# A minibinder for a nuclear transport factor 2 family protein

The target, a nuclear transport factor 2 family protein from the Bacteroidota/Chlorobiota group: MNKLLIAFCLFIVVLYSCDNNTTYKSNSSEIKAVEDFIVDYYAVMSSRNWTDYSDFFAEKATLTTIWFDTSDTNPQIFTNTISEFVGQTANGPDSQPIFEEKPLTIDVEIKNNLASVWVKYEAKFGSENELIEWKGYDLFSLLKFNDKLYITSITYVSDE

The starting binder, 86 residues long: SMSKDSARKLLRKVQTKLPAIQKALEASSDDDSSDAIELVEKTMRRADALLEELDQEDDGDDEVSDPEVRRFLIQAVKAFFFFRIP

A model of the two together, with the target as the first chain:
């Protein structure tokens, strides 16, 4: 008899009971801002502008990864400050004509002024005749301070 | 996938970079660098072994068959080109 009308009215009531329209838009806007920050990070890194690169980071931020040998059960963990990384770019990313990192997926979680971001990245390094490409994951920790986002750490691995 | 020619060239780039790192580590007279020197020496031996393996492959396909070659190159690029290694 009126089952379809009752279902439709219940659906409408559920929609009107959501009183978070402004909050919902603010949350989407905050996520977009973090996503844009991450896209800009990879663009600046790929441009090899190491001054602008450094400005993404809090002063004592770190880059951490792991290296292991399949014949060795004791892997090595490498941690650099941003100053240490930038201090050797002539021997690293700047040493080859091709260096690029691109975000493939960006997954943002925000809690107050803290954000975590899982990024699947794709990387290229070398020259046209001697190019290596791989994928991996960056896990970013971000803090918001004075209306600006800062990276406090990146822990990362390669995958393929 | 990675071509055998690209893998050889990249392995040789790793081999070329490592002696300079080893020399810098050895010149650091007051630093306890023995673990880092050993890591560089292991990496050099591993690069030599993988190059020899590639020279022995004959399959008509240009792709590297041993996935360890690709994994080694990615790690070596990360460790020796992107990080300040002791």
């Amino acid at each position: 008899m009126n089952k379809l009308l009752i279902a439709f009215c219940l659906f409408i009531v559920v929609l009107y009971s959501c009183d978070n329209n402004t909050t919902y838009k603010s949350n989407s806007s905050e996520i977009k801002a973090v996503e844009d920050f991450i896209v800009d990070y990879y663009a600046v890194m790929s441009s090899r502008n190491w001054t602008d690169y450094s400005d993404f980071f809090a002063e004592k931020a770190t880059l951490t990864t792991i290296w292991f040998d399949t014949s060795d059960t004791n892997p090595q963990i490498f941690t650099n400050t941003i100053s240490e990384f930038v201090g050797q770019t002539a021997n690293g990313p700047d040493s080859q004509p091709i260096f690029e990192e691109k975000p493939l997926t960006i997954d943002v979680e925000i809690k107050n002024n803290l954000a975590s971001v899982w990024v699947k990245y794709e990387a290229k390094f070398g020259s046209e005749n001697e190019l290596i490409e791989w994928k991996g994951y960056d896990l970013f920790s971000l803090l918001k301070f004075n209306d600006k986002l800062y990276i406090t750490s990146i822990t990362y691995v390669s995958d393929e | 996938s990675m071509s055998k020619d690209s893998a050889r060239k990249l392995l040789r780039k790793v081999q070329t970079k490592l002696p300079a790192i080893q020399k810098a580590l050895e010149a650091s007279s007051d630093d306890d660098s023995s673990d880092a020197i050993e890591l560089v020496e292991k990496t050099m031996r591993r690069a030599d072994a993988l190059l020899e393996e590639l020279d022995q492959e004959d399959d008509g396909d240009d792709e590297v068959s041993d996935p360890e070659v690709r994994r080694f190159l990615i790690q070596a690029v990360k460790a020796f080109f992107f990080f300040r290694i002791p």

The site spanned target strands, loops and a helical stretch, mixing aromatic side chains such as W67, F78, F125 and W134 with acidic ones such as E130 and E160. The binder had three helices and a short tail after helix 3. All structures and binding effects here were computed, and none was tested by experiment.

Each design added swaps, always in the binder, to the best sequence so far, called the reference. The starting binder was the first reference and had no reliably modeled position on the target.

## Helix 3 and the tail

Design 1 made the helix 3 swaps I74→S and F82→W, and it ranked worse. One removed hydrophobic surface and the other enlarged a ring, but with no dependable pose before or after, contacts could not explain the result.

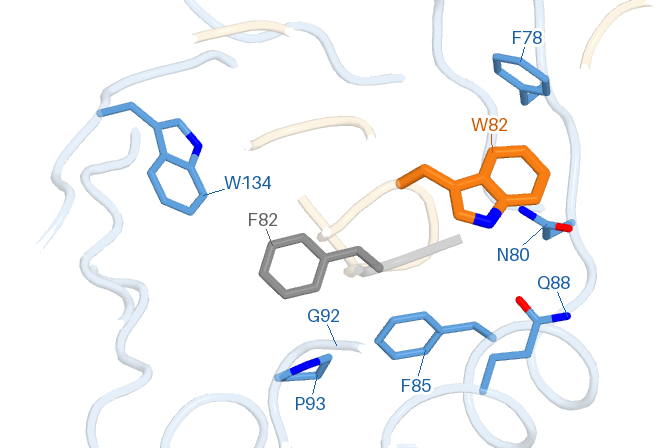
F82→W with target F78, F85, P93 and W134; close-ups show old side chains in gray, new ones in orange and target residues in blue. Throughout, dashed lines are the polar contacts of just the one model drawn; the description keeps to bonds found in a majority of the models.

Design 2 paired V77→Y in helix 3 with R84→G in the tail, and the predicted effect was negative. It added a bulky ring and removed a positive charge. Placement was still uncertain, so the cause remained open.

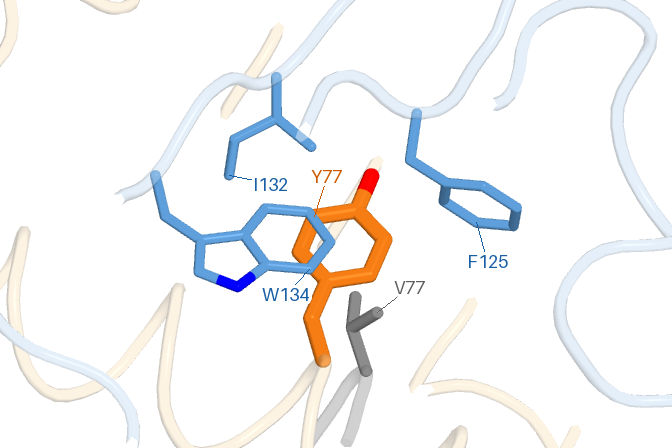
V77→Y with target F125, I132 and W134.

Design 3 combined K42→R in helix 2, Q75→R and K78→E in helix 3, and F83→M in the tail. It ranked better and became the reference, now with a defined pose. R75 lay against target F68 and hydrogen-bonded to its backbone. E78 hydrogen-bonded to target Y121 and W134, while M83 nestled against target L63, T65, F78 and Y156. R42 made no lasting contact. A flexible methionine may have fitted where a rigid ring could not, though no swap was tested alone.

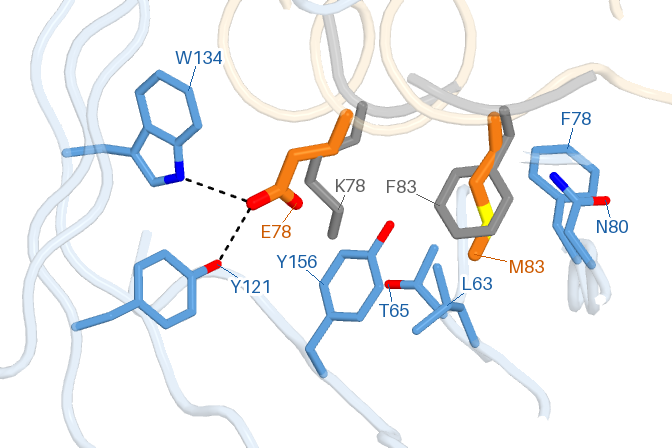
F83→M and K78→E with target L63, T65, F78, Y121, W134 and Y156.

Design 4, with S6→T in helix 1 and M83→Y, ranked worse. S6 had hydrogen-bonded to the backbone of target N129, and M83 had sat among the strand residues; now the pose was uncertain again. Neither phenylalanine nor tyrosine at 83 had given a settled complex, hinting that a ring fitted poorly, although S6→T may have contributed.

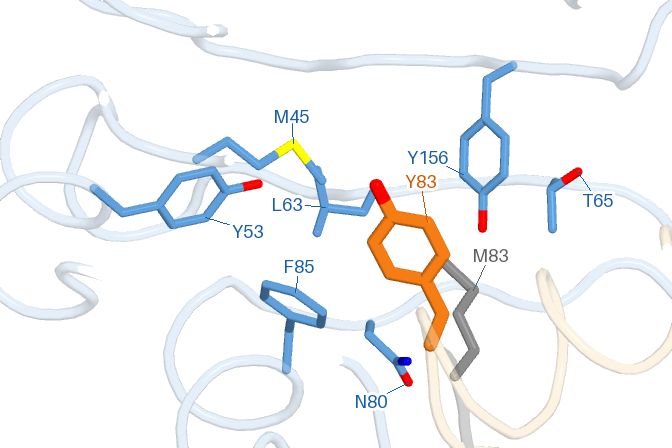
M83→Y with target L63, T65, F85 and Y156.

In design 5, the helix 3 swaps V77→I and A79→L were predicted to stabilize the complex, and both were carried forward. Position 77 still touched target F125, and position 79 target W67 and F78, so the larger side chains probably filled existing contacts more fully. Binder L39 also reached target F78, and L73 reached target I132. The gain came despite lost contacts from binder S6, T43 and R70 to target N129, W67 and E160, respectively.

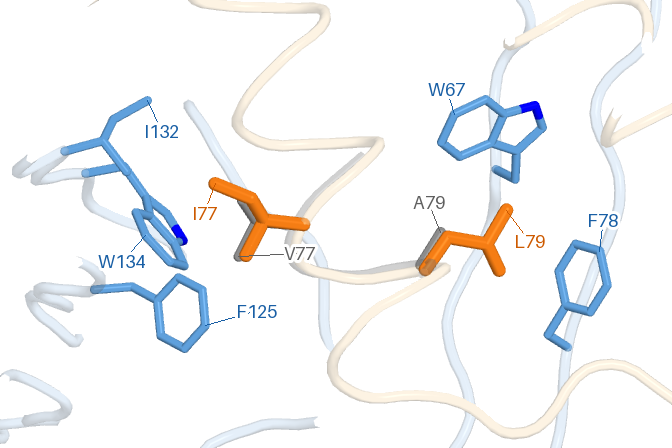
A79→L and V77→I with target W67, F78, F125, I132 and W134.

## Helix 1 and the hydrophobic face

Design 6 introduced K13→F in helix 1 and R84→F, with a strongly negative predicted effect. K13 had formed a hydrogen bond with target Q96 and a salt bridge with target E130, and R84 had rested against target E84 and Q88. The pose became unreliable, plausibly because uncharged rings suited these polar surroundings poorly.

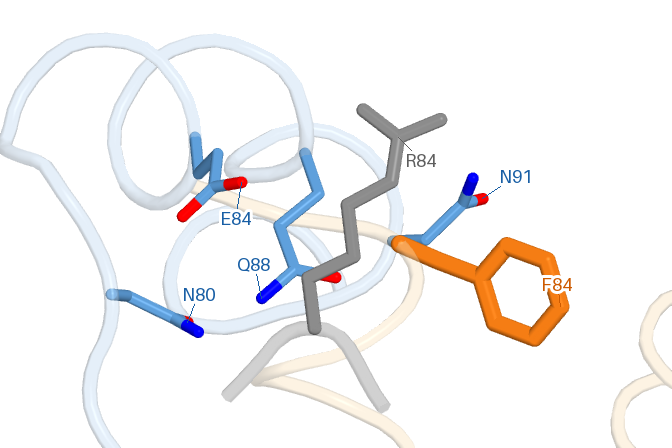
R84→F, laid onto the earlier design's pose, with target N80, E84, Q88 and N91.

Design 7 carried L10→Y in helix 1 and F81→A in helix 3. It ranked far worse and could not be placed with confidence. L10 had leaned on target E130 and I132, and F81 on target F125. Tyrosine may have crowded the first contact, while alanine was probably too small to maintain the second.

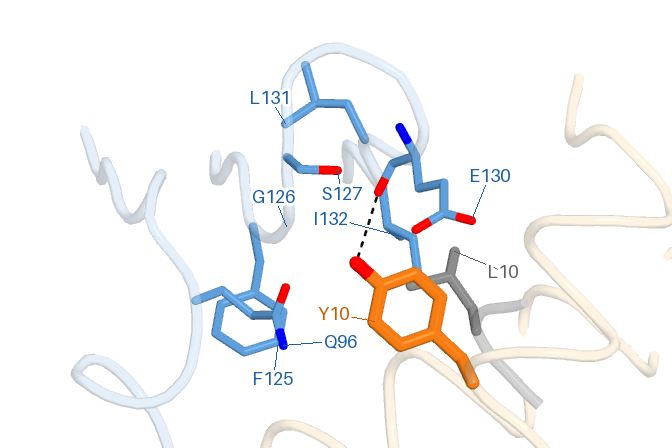
L10→Y with target F125, E130, L131 and I132.

Design 8 made L10→V and I74→L, which were predicted to destabilize the complex greatly. V10 only grazed target I132, and L74 kept target W134 but traded I132 for E160. Binder K13 lost its links to target Q96 and E130. New contacts from binder S6, K9 and L39 evidently did not compensate. Even conservative swaps seemed able to disturb the fit around target I132.

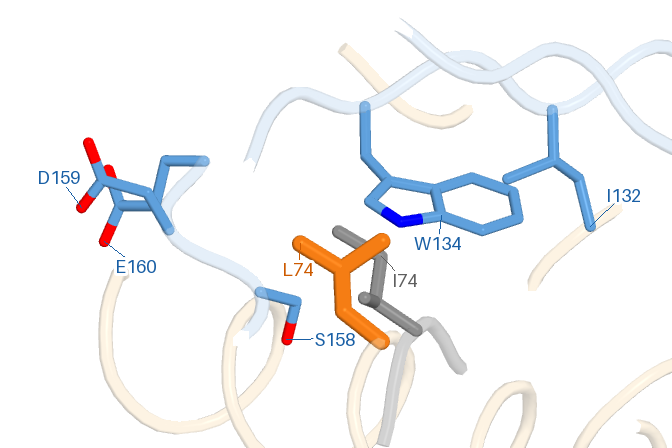
I74→L with target I132, W134 and E160.

Design 9 changed helix 3 with R70→Y, I77→V, L79→I and F81→L, and ranked much worse, without a credible pose. R70 had hydrogen-bonded to the backbone of target E133, I77 and F81 had met target F125, and L79 had met target W67 and F78. Trimming both partners of target F125 may have loosened the packing, but V77 had been compatible with a pose earlier, and the swaps could not be separated.

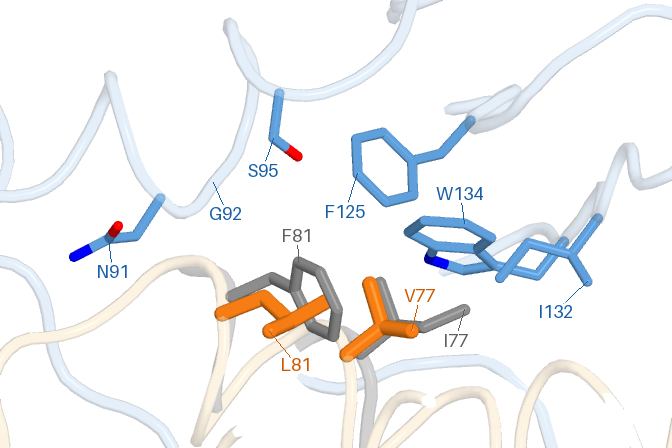
F81→L and I77→V with target G92, F125, I132 and W134.

For design 10, R70→Y together with L73→K, the predicted effect was sharply negative. The model no longer settled on a placement. Tyrosine removed the arginine that had bonded to the target E133 backbone, and lysine put a charge where leucine had covered the hydrophobic target I132. Either could have been costly.

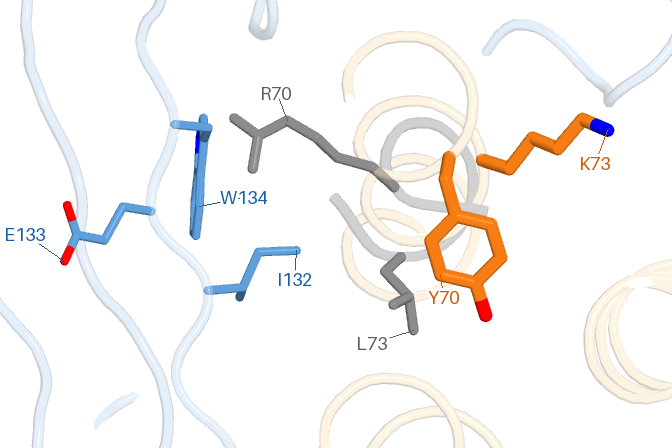
R70→Y and L73→K, laid onto the earlier design's pose, with target I132, E133 and W134.

## The edges of the interface

Design 11 brought K9→R and P19→L to helix 1. The predicted effect was positive, making it the new reference. K9 had simply touched target E130, whereas R9 added a salt bridge to it and a hydrogen bond to the target N129 backbone, as arginine's broad charged tip allows. Position 19 stayed clear of the target, though removing proline may have steadied the helix. Binder R70, I74 and R75 also gained contacts with target E160, with R75 giving up its hydrogen bond to target F68.

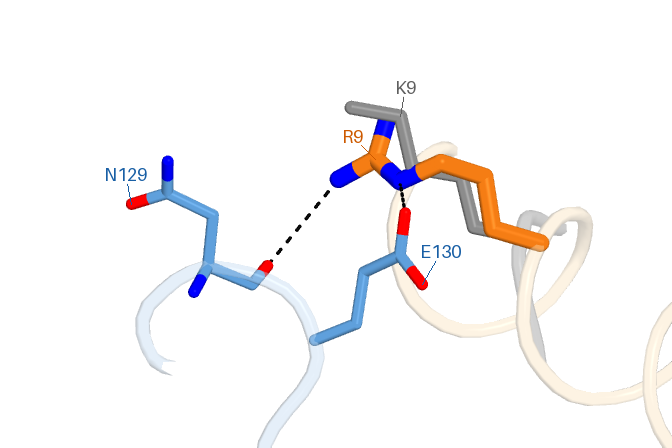
K9→R with target N129 and E130.

Design 12, with I21→F in helix 1 and I85→V in the tail, ranked worse. Position 21 had no persistent target contact in either form. I85 had packed against target F78, which the shorter valine scarcely reached, and binder F81 lost a backbone hydrogen bond to target Q88. The tail may have loosened, although an effect of F21 on the fold was also possible.

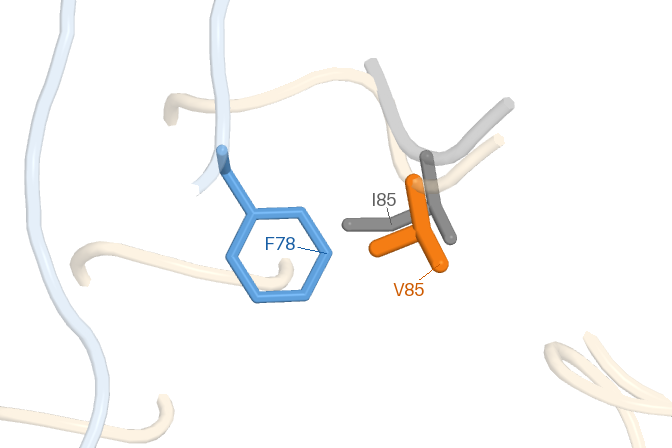
I85→V with target F78.

## The strands around target W134 and W67

Design 13 combined I77→G, E78→D, L79→I and F82→L, and was predicted to destabilize the complex severely. No trustworthy pose remained. Glycine removed the side chain facing target F125, and aspartate shortened the one bonded to target Y121 and W134. Isoleucine reshaped the contact with target W67 and F78, while leucine replaced a ring that had touched target P93, F99, F125 and W134. The combined loss of fit was the likely cause.

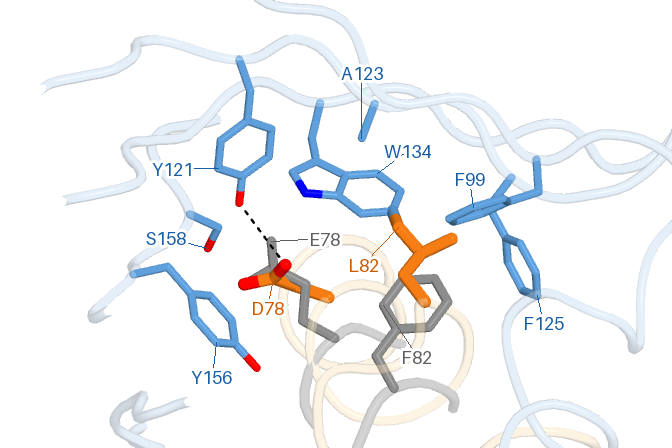
F82→L and E78→D with target F99, Y121, F125 and W134.

Design 14 made K17→R in helix 1 and E78→R. It ranked better, and both swaps entered the reference. R78 gave up the glutamate's hydrogen bonds to target Y121 and W134 but formed others with target T65 and S158. It also lay along target W134 and V157 and made a salt bridge with target E160, where binder R75 replaced R70 as another charged partner. R17 still touched target N91 but lost the lysine's hydrogen bond to its backbone, so position 78 was the likelier source of the gain. Charge alone seemed insufficient, since the starting binder had lysine there, albeit in a different background.

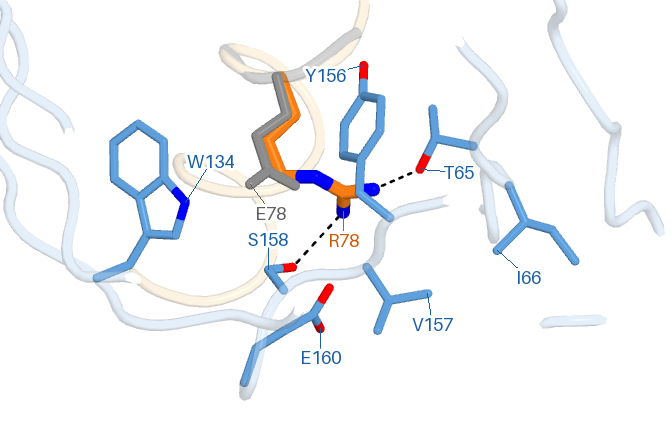
E78→R with target T65, W134, V157, S158 and E160.

Design 15 altered the chain ends with M2→W and P86→D. The predicted effect was about neutral, and the reference stayed. W2 touched target I132 as methionine had, while D86 lost the proline's contact with target F78. Binder R75 exchanged its salt bridge to target E160 for a hydrogen bond to that residue's backbone, and R78 reached target Y156. The ends appeared tolerant, unless opposing effects had canceled.

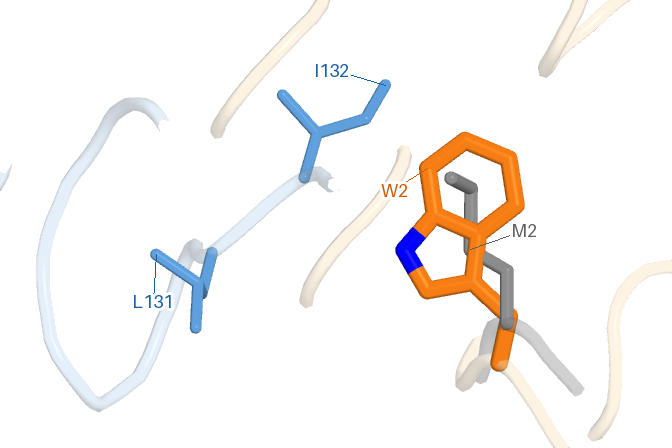
M2→W with target L131 and I132.

Design 16, with R75→Y and R78→H, ranked worse. Y75 packed against target W67 and F68, and H78 hydrogen-bonded to target W134. However, the salt bridges from R75 to target D72 and E160, and from R78 to target E160, were gone. Binder R46 gained one with target D69, but the acidic surroundings apparently favored the two arginines.

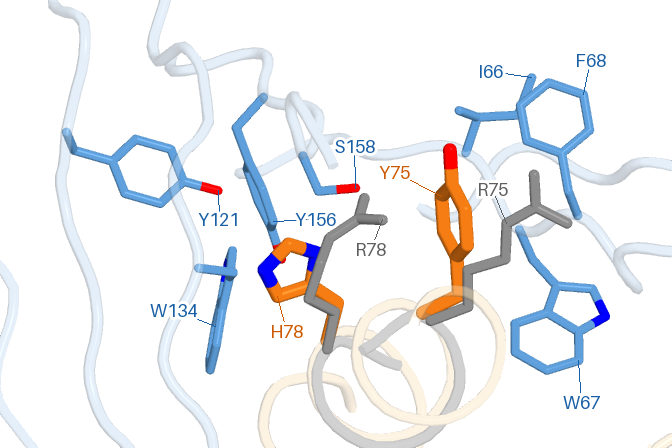
R78→H and R75→Y with target W67, F68, W134, Y156 and S158.

Design 17 combined L10→Y, the helix 2 swaps L39→F and R42→L, and L79→D. Its predicted effect was strongly negative, and its placement was uncertain. L10 had touched target E130, and R42 had only brushed target D69 and Q76. L39 and L79 had both covered target W67 and F78. A charged aspartate against those rings was a likely culprit, though L10→Y had also appeared in another poorly ranked design.

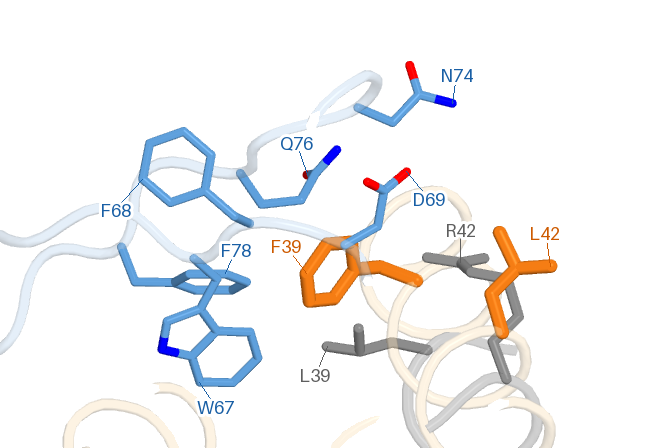
L39→F and R42→L with target W67, D69, Q76 and F78.

## The interface as a whole

Design 14 was the best overall, ranking far better than the start and having a confidently predicted interface. It carried K9→R, K17→R, P19→L, K42→R, Q75→R, V77→I, K78→R, A79→L and F83→M.

Its sequence: SMSKDSARRLLRKVQTRLLAIQKALEASSDDDSSDAIELVERTMRRADALLEELDQEDDGDDEVSDPEVRRFLIRAIRLFFFMRIP

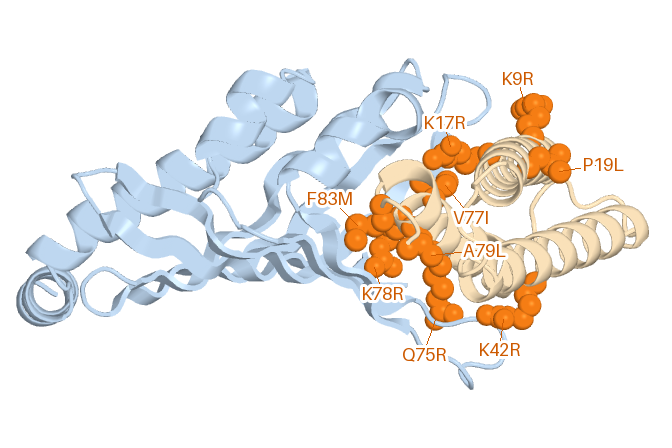
The whole final complex, with the target in pale blue, the binder in pale orange and side chains that differ from the start as orange spheres.

Because swaps came in groups, the preferences at single positions remained inferences. The predictions favored a closely fitted hydrophobic face centered on helix 3: binder L73 and I74 against target I132, I77 and the rings of F81 and F82 against target F125, and L39 and L79 against target W67 and F78. In the tail, they favored flexible M83 and hydrophobic I85 beside target F78.

Around that face, they favored long, positive side chains: binder R9 and K13 for target E130, R75 and R78 for target E160, R70 for the target E133 backbone, and R84 near target E84. The changes to avoid, according to these models, were shrinking or charging the hydrophobic contacts, replacing leucine at binder position 10, and putting rings at 83 or in place of those positive side chains.